# A nanobody on the strands and loops of TssD

The starting design is a 116-residue nanobody that lies across several strands of TssD, the type VI secretion system tube protein of Rapidithrix thailandica, and reaches into the adjoining loops. All three CDRs take part, with some help from the framework. Every structure here, and every gain, loss or lack of effect, is a computed estimate rather than a measurement.

Target sequence: MSFLAQLSLEEEVYNVIHCTYHFEQDVDRNHKPSGIPRGGRITLLIEARGNSELLRWMVDPAHTKDGKITFFRRDEHARLFHLRFQKAYCIEYHEHFNHDSNVPMQIQLCISVQKMHAEKAAFENKWPVTL

Starting nanobody: QVQLVESGGGLVQPGGRLRLSCAASGFTSSTWDTQWYRQSPGTERELVAAILATNTFTDYGDSVKGRFTISRDNAKTTVYLEMNSLKPEDTATYYCSANDVSGDYWGRGTQVTVSS

Structure prediction before any mutation:
Amino acid sequence: MSFLAQLSLEEEVYNVIHCTYHFEQDVDRNHKPSGIPRGGRITLLIEARGNSELLRWMVDPAHTKDGKITFFRRDEHARLFHLRFQKAYCIEYHEHFNHDSNVPMQIQLCISVQKMHAEKAAFENKWPVTL
Amino acid sequence: QVQLVESGGGLVQPGGRLRLSCAASGFTSSTWDTQWYRQSPGTERELVAAILATNTFTDYGDSVKGRFTISRDNAKTTVYLEMNSLKPEDTATYYCSANDVSGDYWGRGTQVTVSS
Repeated sequence: MSFLAQLSLEEEVYNVIHCTYHFEQDVDRNHKPSGIPRGGRITLLIEARGNSELLRWMVDPAHTKDGKITFFRRDEHARLFHLRFQKAYCIEYHEHFNHDSNVPMQIQLCISVQKMHAEKAAFENKWPVTL
Repeated sequence: QVQLVESGGGLVQPGGRLRLSCAASGFTSSTWDTQWYRQSPGTERELVAAILATNTFTDYGDSVKGRFTISRDNAKTTVYLEMNSLKPEDTATYYCSANDVSGDYWGRGTQVTVSS
């Protein structure tokens, strides 16, 4: 199975199959920004590790985690790309249980992070998200 | 405080070999990733090799693939770069880098010179 990235959540590491994040901002009638950007949501499809740590994270609304995602492609200066986040809540958790033990279990997560940092280019631009 | 200390650089003849070491200290968890970078005067720093926390991923720069091997000894918290079949174009300052959830860290570098 090919993996896009590796997710580190404190002491646990997970193989990432799919990762997206999104930012948006409301606009007025003239299509100009009318509020503060919303974001810090990361959707992940990961390979299960056979423990309940992620489910325990999901069901505890006060529990936050720090982490990073290291992407297996190089930036323009031949560096690995890292996305870091602090104070992440797990806000969606979907796990498919399969009767067939030959199919690896996958978990889809959505996390909401207080802070997120990324270098967008090899030249050191950082992702400007603070919530 | 995370610290990275490189050693093992030196002068070697073309076709020779060296082993670089990066002693890491101050990490509070085992989920740190590491890389070796190099830089010659007048050039940009380039990735030489990377190894991630679980040792499930290694990667190499195209110019060193097949000649260099990165490895990691978690018991000694040390990262190695085995350099074989060295060429004059491998002459550079080699830097150890590490990444955890808190940030990126760099060593001071060790010089490798490949010359007759």

Numbering is sequential along each chain and follows no antibody scheme. In CDR1, T31 sits against target residues E10, E11 and V13, while D33 meets target K68 and T70. CDR2 lays L52 and F57 against target F72, rests T54 on target V13 and pairs D59 with target R74. CDR3 places N99 on target H82 and holds target R84 through backbone hydrogen bonds and a salt bridge from D104. Framework residues Y37 and L47 lean on the target loop containing A78 and R79.

Each design is compared with the parent sequence, meaning the best one so far.

## CDR3 and CDR1 at target R84 and K68

D100A, in CDR3, is predicted to leave the stability of the complex unchanged. D100 hydrogen-bonds to target R84 through its backbone, and alanine does the same, so the carboxylate appears dispensable. Elsewhere, binder D62 gains a salt bridge to target R74 and binder V101 meets target D66, without net benefit.

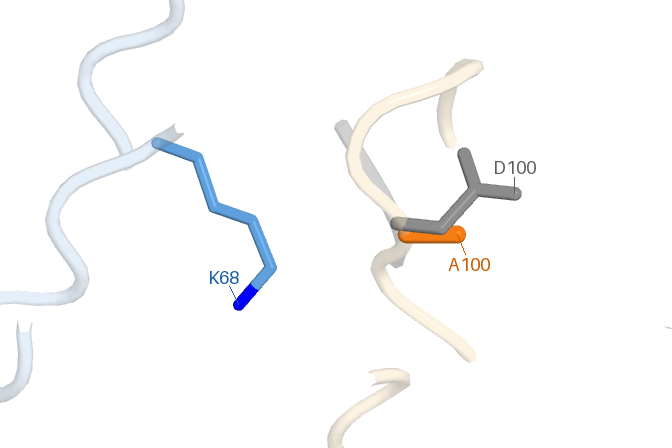
D100A near target K68, with the old side chain in gray, the new one in orange and the target in blue. In every panel, a dashed line is a polar contact in that particular model; the text counts only contacts that most of the models share.

D33W, in CDR1, is predicted to destabilize the complex. The aspartate forms a salt bridge with target K68 and a hydrogen bond with target T70. The tryptophan design cannot be placed reliably, so its contacts are unknown, but a bulky, uncharged ring is probably a poor substitute for a small acid here.

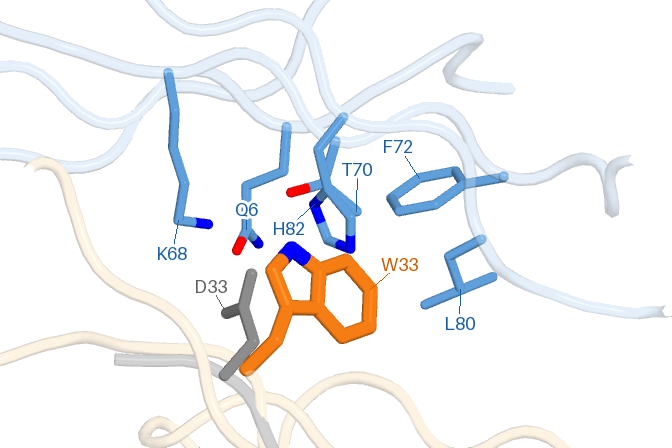
D33W laid onto the parent's pose, with target Q6, K68, T70, F72, L80 and H82.

With G103Q, in CDR3, predicted stability stays about the same. Glutamine preserves the backbone hydrogen bond that glycine makes to target R84. There seems to be room for a side chain, though this one finds no partner.

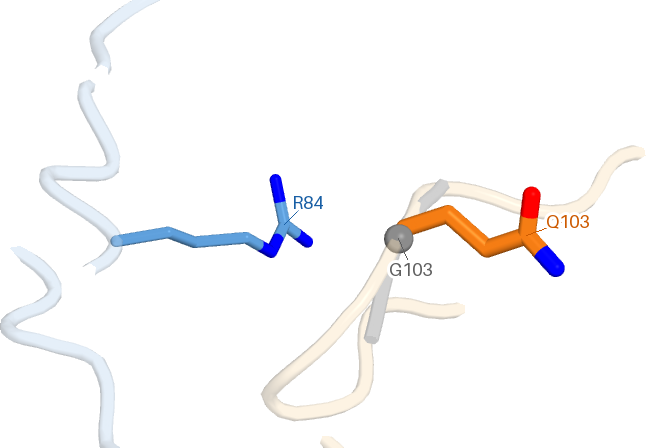
G103Q beside target R84.

## The target's acidic loop and the surface around F72

S29E has no appreciable effect on the predicted complex. This CDR1 serine only grazes target E10 and E11, and glutamate grazes E10 alone, perhaps too lightly for the like charges to matter. Farther away, binder F57 gains contact with target L4, binder D59 replaces L52 against target F72, and binder K65 approaches the similarly charged target R74.

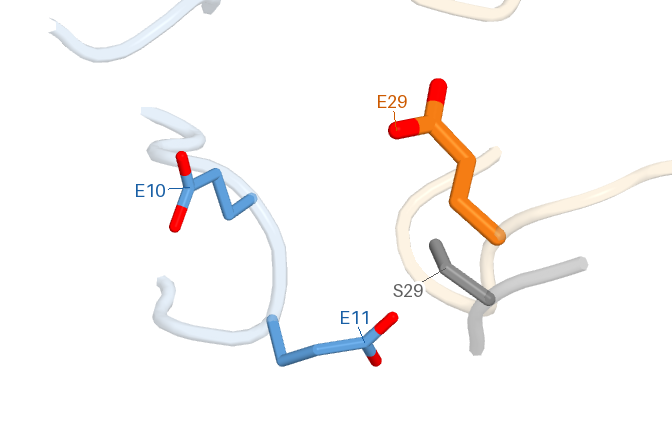
S29E with target E10 and E11.

The CDR2 change F57Y is predicted to be neutral. Either ring rests against target F72, which suggests that the aromatic contact survives and the added hydroxyl contributes little.

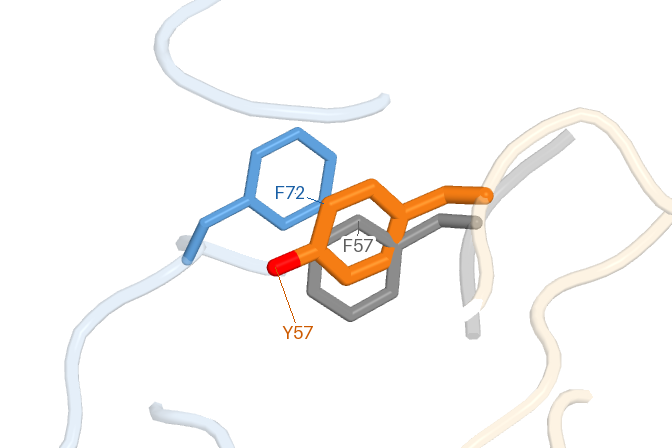
F57Y next to target F72.

L52Y, also in CDR2, is predicted neither to stabilize nor to destabilize the complex. Leucine covers target Q6, T70 and F72, and tyrosine extends that footprint to L80. Target R73 also picks up packing from binder L47, a salt bridge from D59 and a backbone hydrogen bond from Y60. The contacts do not explain why this fuller interface fares no better.

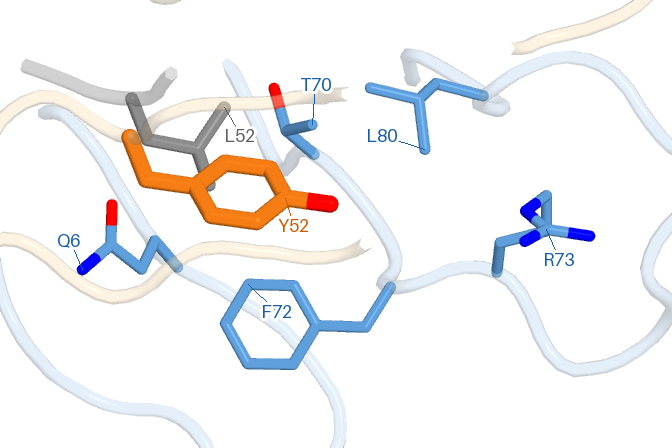
L52Y among target Q6, T70, F72, R73 and L80.

## CDR1 and CDR3 along the charged surface

S30G leaves predicted stability where it was. The CDR1 serine only brushes target E11, as does glycine, so removing the side chain apparently sacrifices little.

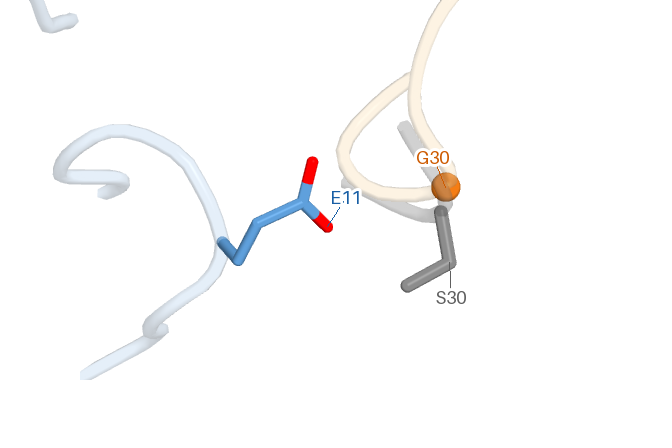
S30G near target E11.

For D100E, the prediction is essentially no change. The longer acid makes only glancing contact with target K68 and R84, and the backbone hydrogen bonds from binder positions 100 and 103 to R84 disappear. CDR1 may compensate: S30 gains a backbone hydrogen bond to target E11, while T31 gains one to target K68 and meets target S8.

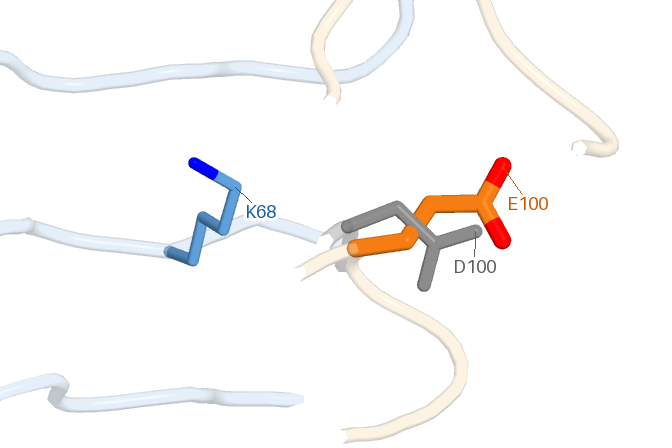
D100E with target K68.

D33K is predicted to destabilize the complex. It removes the acid that pairs with target K68 and bonds to target T70, and no dependable binding geometry emerges. Repulsion between the lysines is plausible, but since uncharged tryptophan also does worse, the simplest shared explanation is loss of the aspartate's interactions.

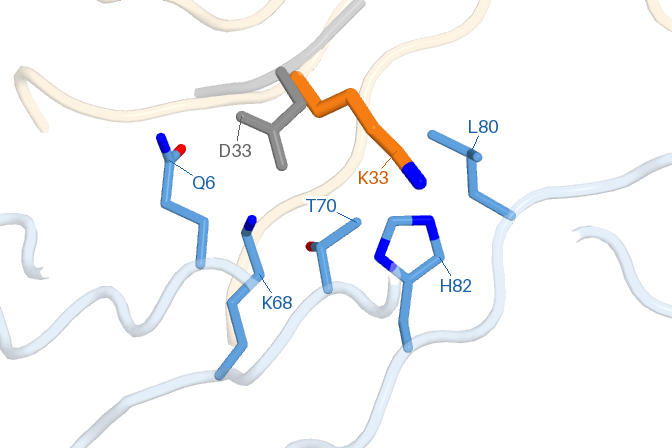
D33K superimposed on the parent's pose, with target Q6, K68, T70, L80 and H82.

The prediction for T31K is a destabilized complex. Threonine hydrogen-bonds to the backbone of target E10 and nestles against E11 and V13, whereas the placement of the lysine design is uncertain. A positive charge might look attractive beside an acidic loop, but a long, flexible side chain probably cannot reproduce that close fit.

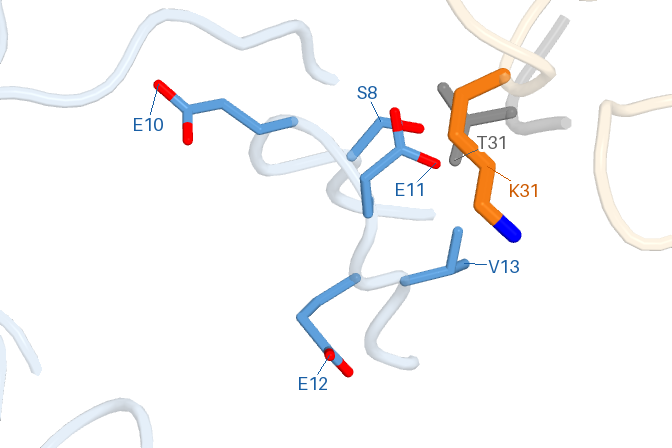
T31K with target S8, E10, E11, E12 and V13.

S30T makes little difference to predicted stability. Threonine turns the faint contact with target E11 into a hydrogen bond, while target R74 gains a salt bridge from binder D62 and a like-charged neighbor in binder K65. Together with S30G, this suggests a permissive position.

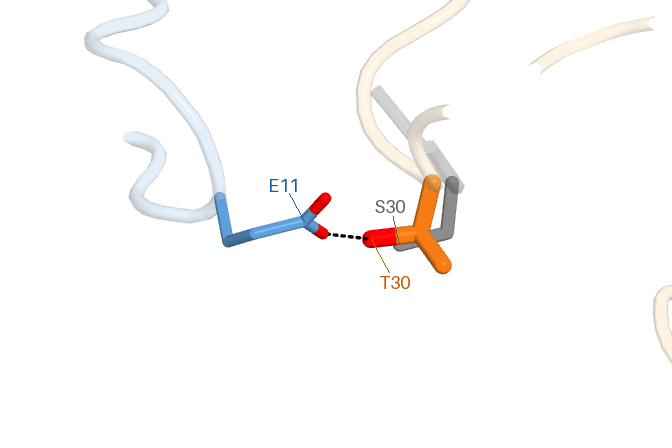
S30T beside target E11.

S102P, in CDR3, comes out level with the parent sequence in predicted stability. Serine and proline both merely skim target R84. Binder S29 settles against target E11, and binder V101 adds contact with target D66 and a backbone hydrogen bond to R84, to no evident advantage. The starting design is still the parent sequence.

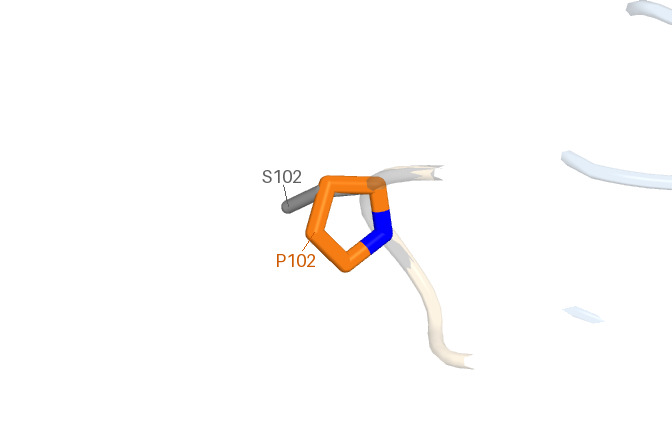
S102P, with no target residue near enough to be drawn.

## Around target V13, E10 and E11

T54D, in CDR2, is predicted to stabilize the complex. Aspartate lies against target V13 just as threonine does, and the new contacts appear at its neighbors. Binder A53 gains a backbone hydrogen bond to target Q6, F57 reaches target L4, and D59 meets target F72. The benefit may therefore come from how the whole loop is seated. T54D is carried forward into the parent sequence.

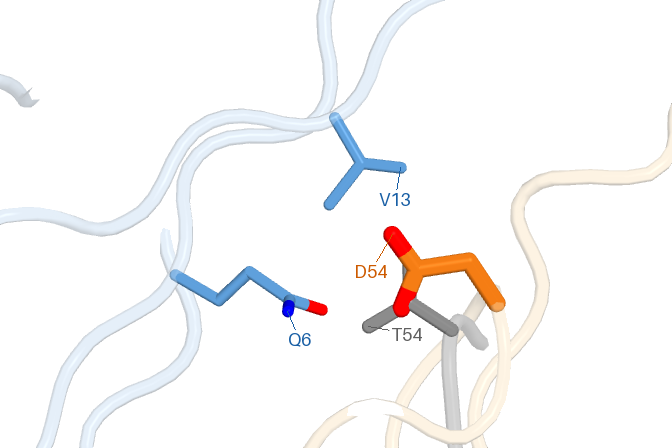
T54D with target Q6 and V13.

On that background, S29Y is predicted to stabilize the complex. Where serine hardly reaches target E10 and E11, tyrosine lies against them. Its broad ring can plausibly cover the methylene groups of the glutamates without adding negative charge, which would fit the lack of benefit from S29E on the earlier parent. The parent sequence becomes S29Y+T54D.

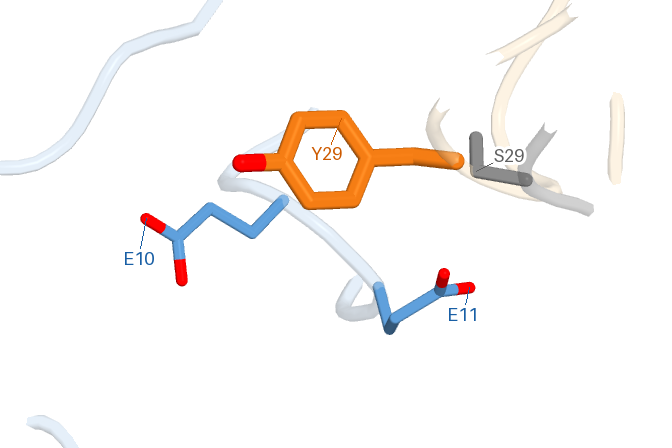
S29Y beside target E10 and E11.

## CDR3 at target D66 and CDR2 at target Q6

V101I is neutral in its predicted effect. In the current parent, this CDR3 valine touches target G67 and makes a backbone hydrogen bond to target Q86. Isoleucine covers target D66 and G67 but lacks that bond. Binder S30 also loses a backbone hydrogen bond to target E11, and binder D59 leaves target F72, so gains and losses may cancel. Valine stays.

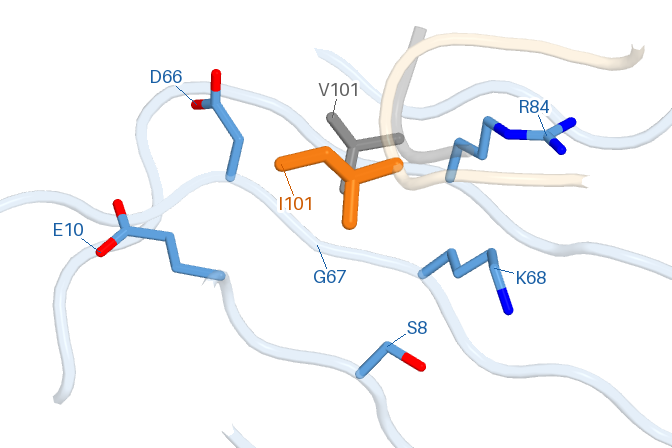
V101I among target S8, E10, D66, G67, K68 and R84.

With L52G, the complex is predicted to be about as stable as before. Leucine in this parent rests on target Q6, whereas glycine is only marginally in contact with Q6 and F72, and binder D59 loses its packing against F72. Since tyrosine is also tolerated, the side chain at position 52 seems to contribute little despite its central location. Leucine is retained.

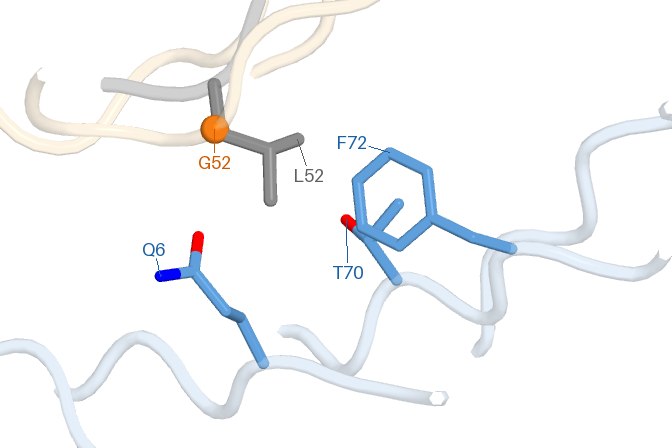
L52G with target Q6, T70 and F72.

S102Y is predicted to stabilize the complex. In place of serine's slight contact with target R84, tyrosine lies against target D66 and hydrogen-bonds to it. A long ring tipped with a hydrogen-bond donor suits an aspartate, and its reach probably explains why it helps where proline, on the earlier parent, does not. S102Y joins the parent sequence.

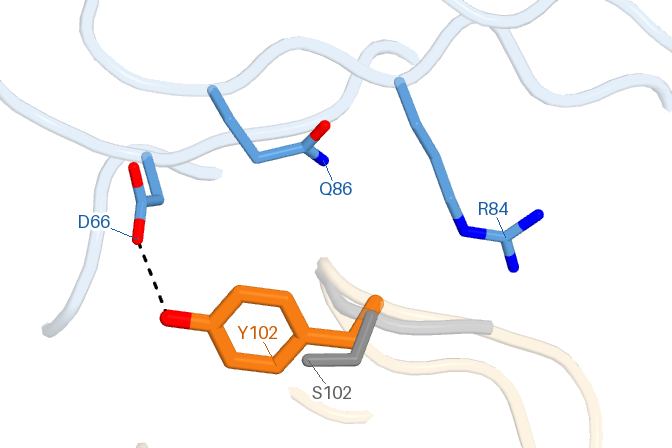
S102Y with target D66, R84 and Q86.

A53H, in CDR2, is predicted to destabilize the complex. Alanine sits lightly by target Q6 and V13. Histidine presses against V13, while binder T31 loses contact with target E12. The larger side chain may disturb the seating of neighboring CDR1, and the change is not kept.

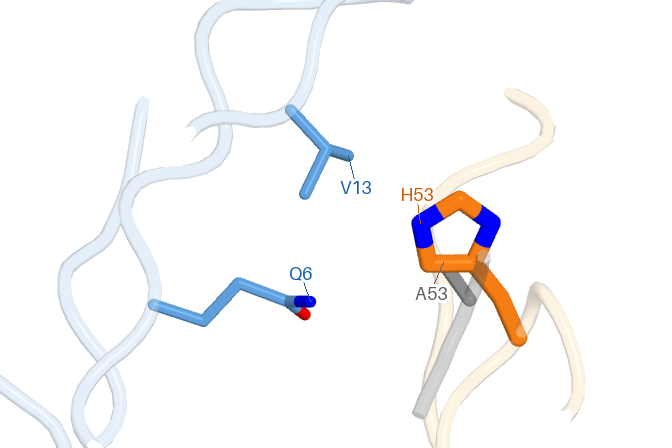
A53H near target Q6 and V13.

## The whole interface

The best design is S29Y+T54D+S102Y, with one change in each CDR. Together they are predicted to stabilize the complex greatly relative to the start, although confidence in the modelled interface is only moderate.

Final nanobody: QVQLVESGGGLVQPGGRLRLSCAASGFTYSTWDTQWYRQSPGTERELVAAILADNTFTDYGDSVKGRFTISRDNAKTTVYLEMNSLKPEDTATYYCSANDVYGDYWGRGTQVTVSS

In this model, binder D54 also hydrogen-bonds to target Q6, binder S30 to target E11, and binder N99 to target H82. Binder D62 joins D59 in pairing with target R74.

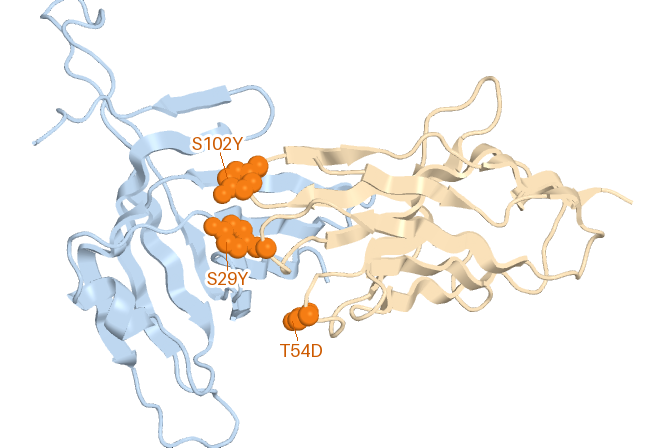
The final complex, with the target in pale blue, the binder in pale orange and the side chains that differ from the start as orange spheres.

## What this surface of TssD wants

The predictions favor short, polar side chains at the heart of CDR1: an aspartate at binder position 33 for target K68 and T70, and a threonine at 31 fitted against target E10 through V13. Binder acids at 59 and 104 pair with target R74 and R84 in both the starting and final models, although no change tests them directly. At binder position 57, either phenylalanine or tyrosine serves against target F72.

Around that core, the predictions favor tyrosines at binder positions 29 and 102, where they reach the target's acidic loop residues E10, E11 and D66, and an aspartate at 54 beside target Q6 and V13. Binder positions 30, 52, 100, 101 and 103 accept the substitutions tried without improving, so an extra contact alone is no promise of greater predicted stability. The things to avoid are bulk or positive charge in place of binder D33, a long basic side chain at 31, and a large residue such as histidine at 53.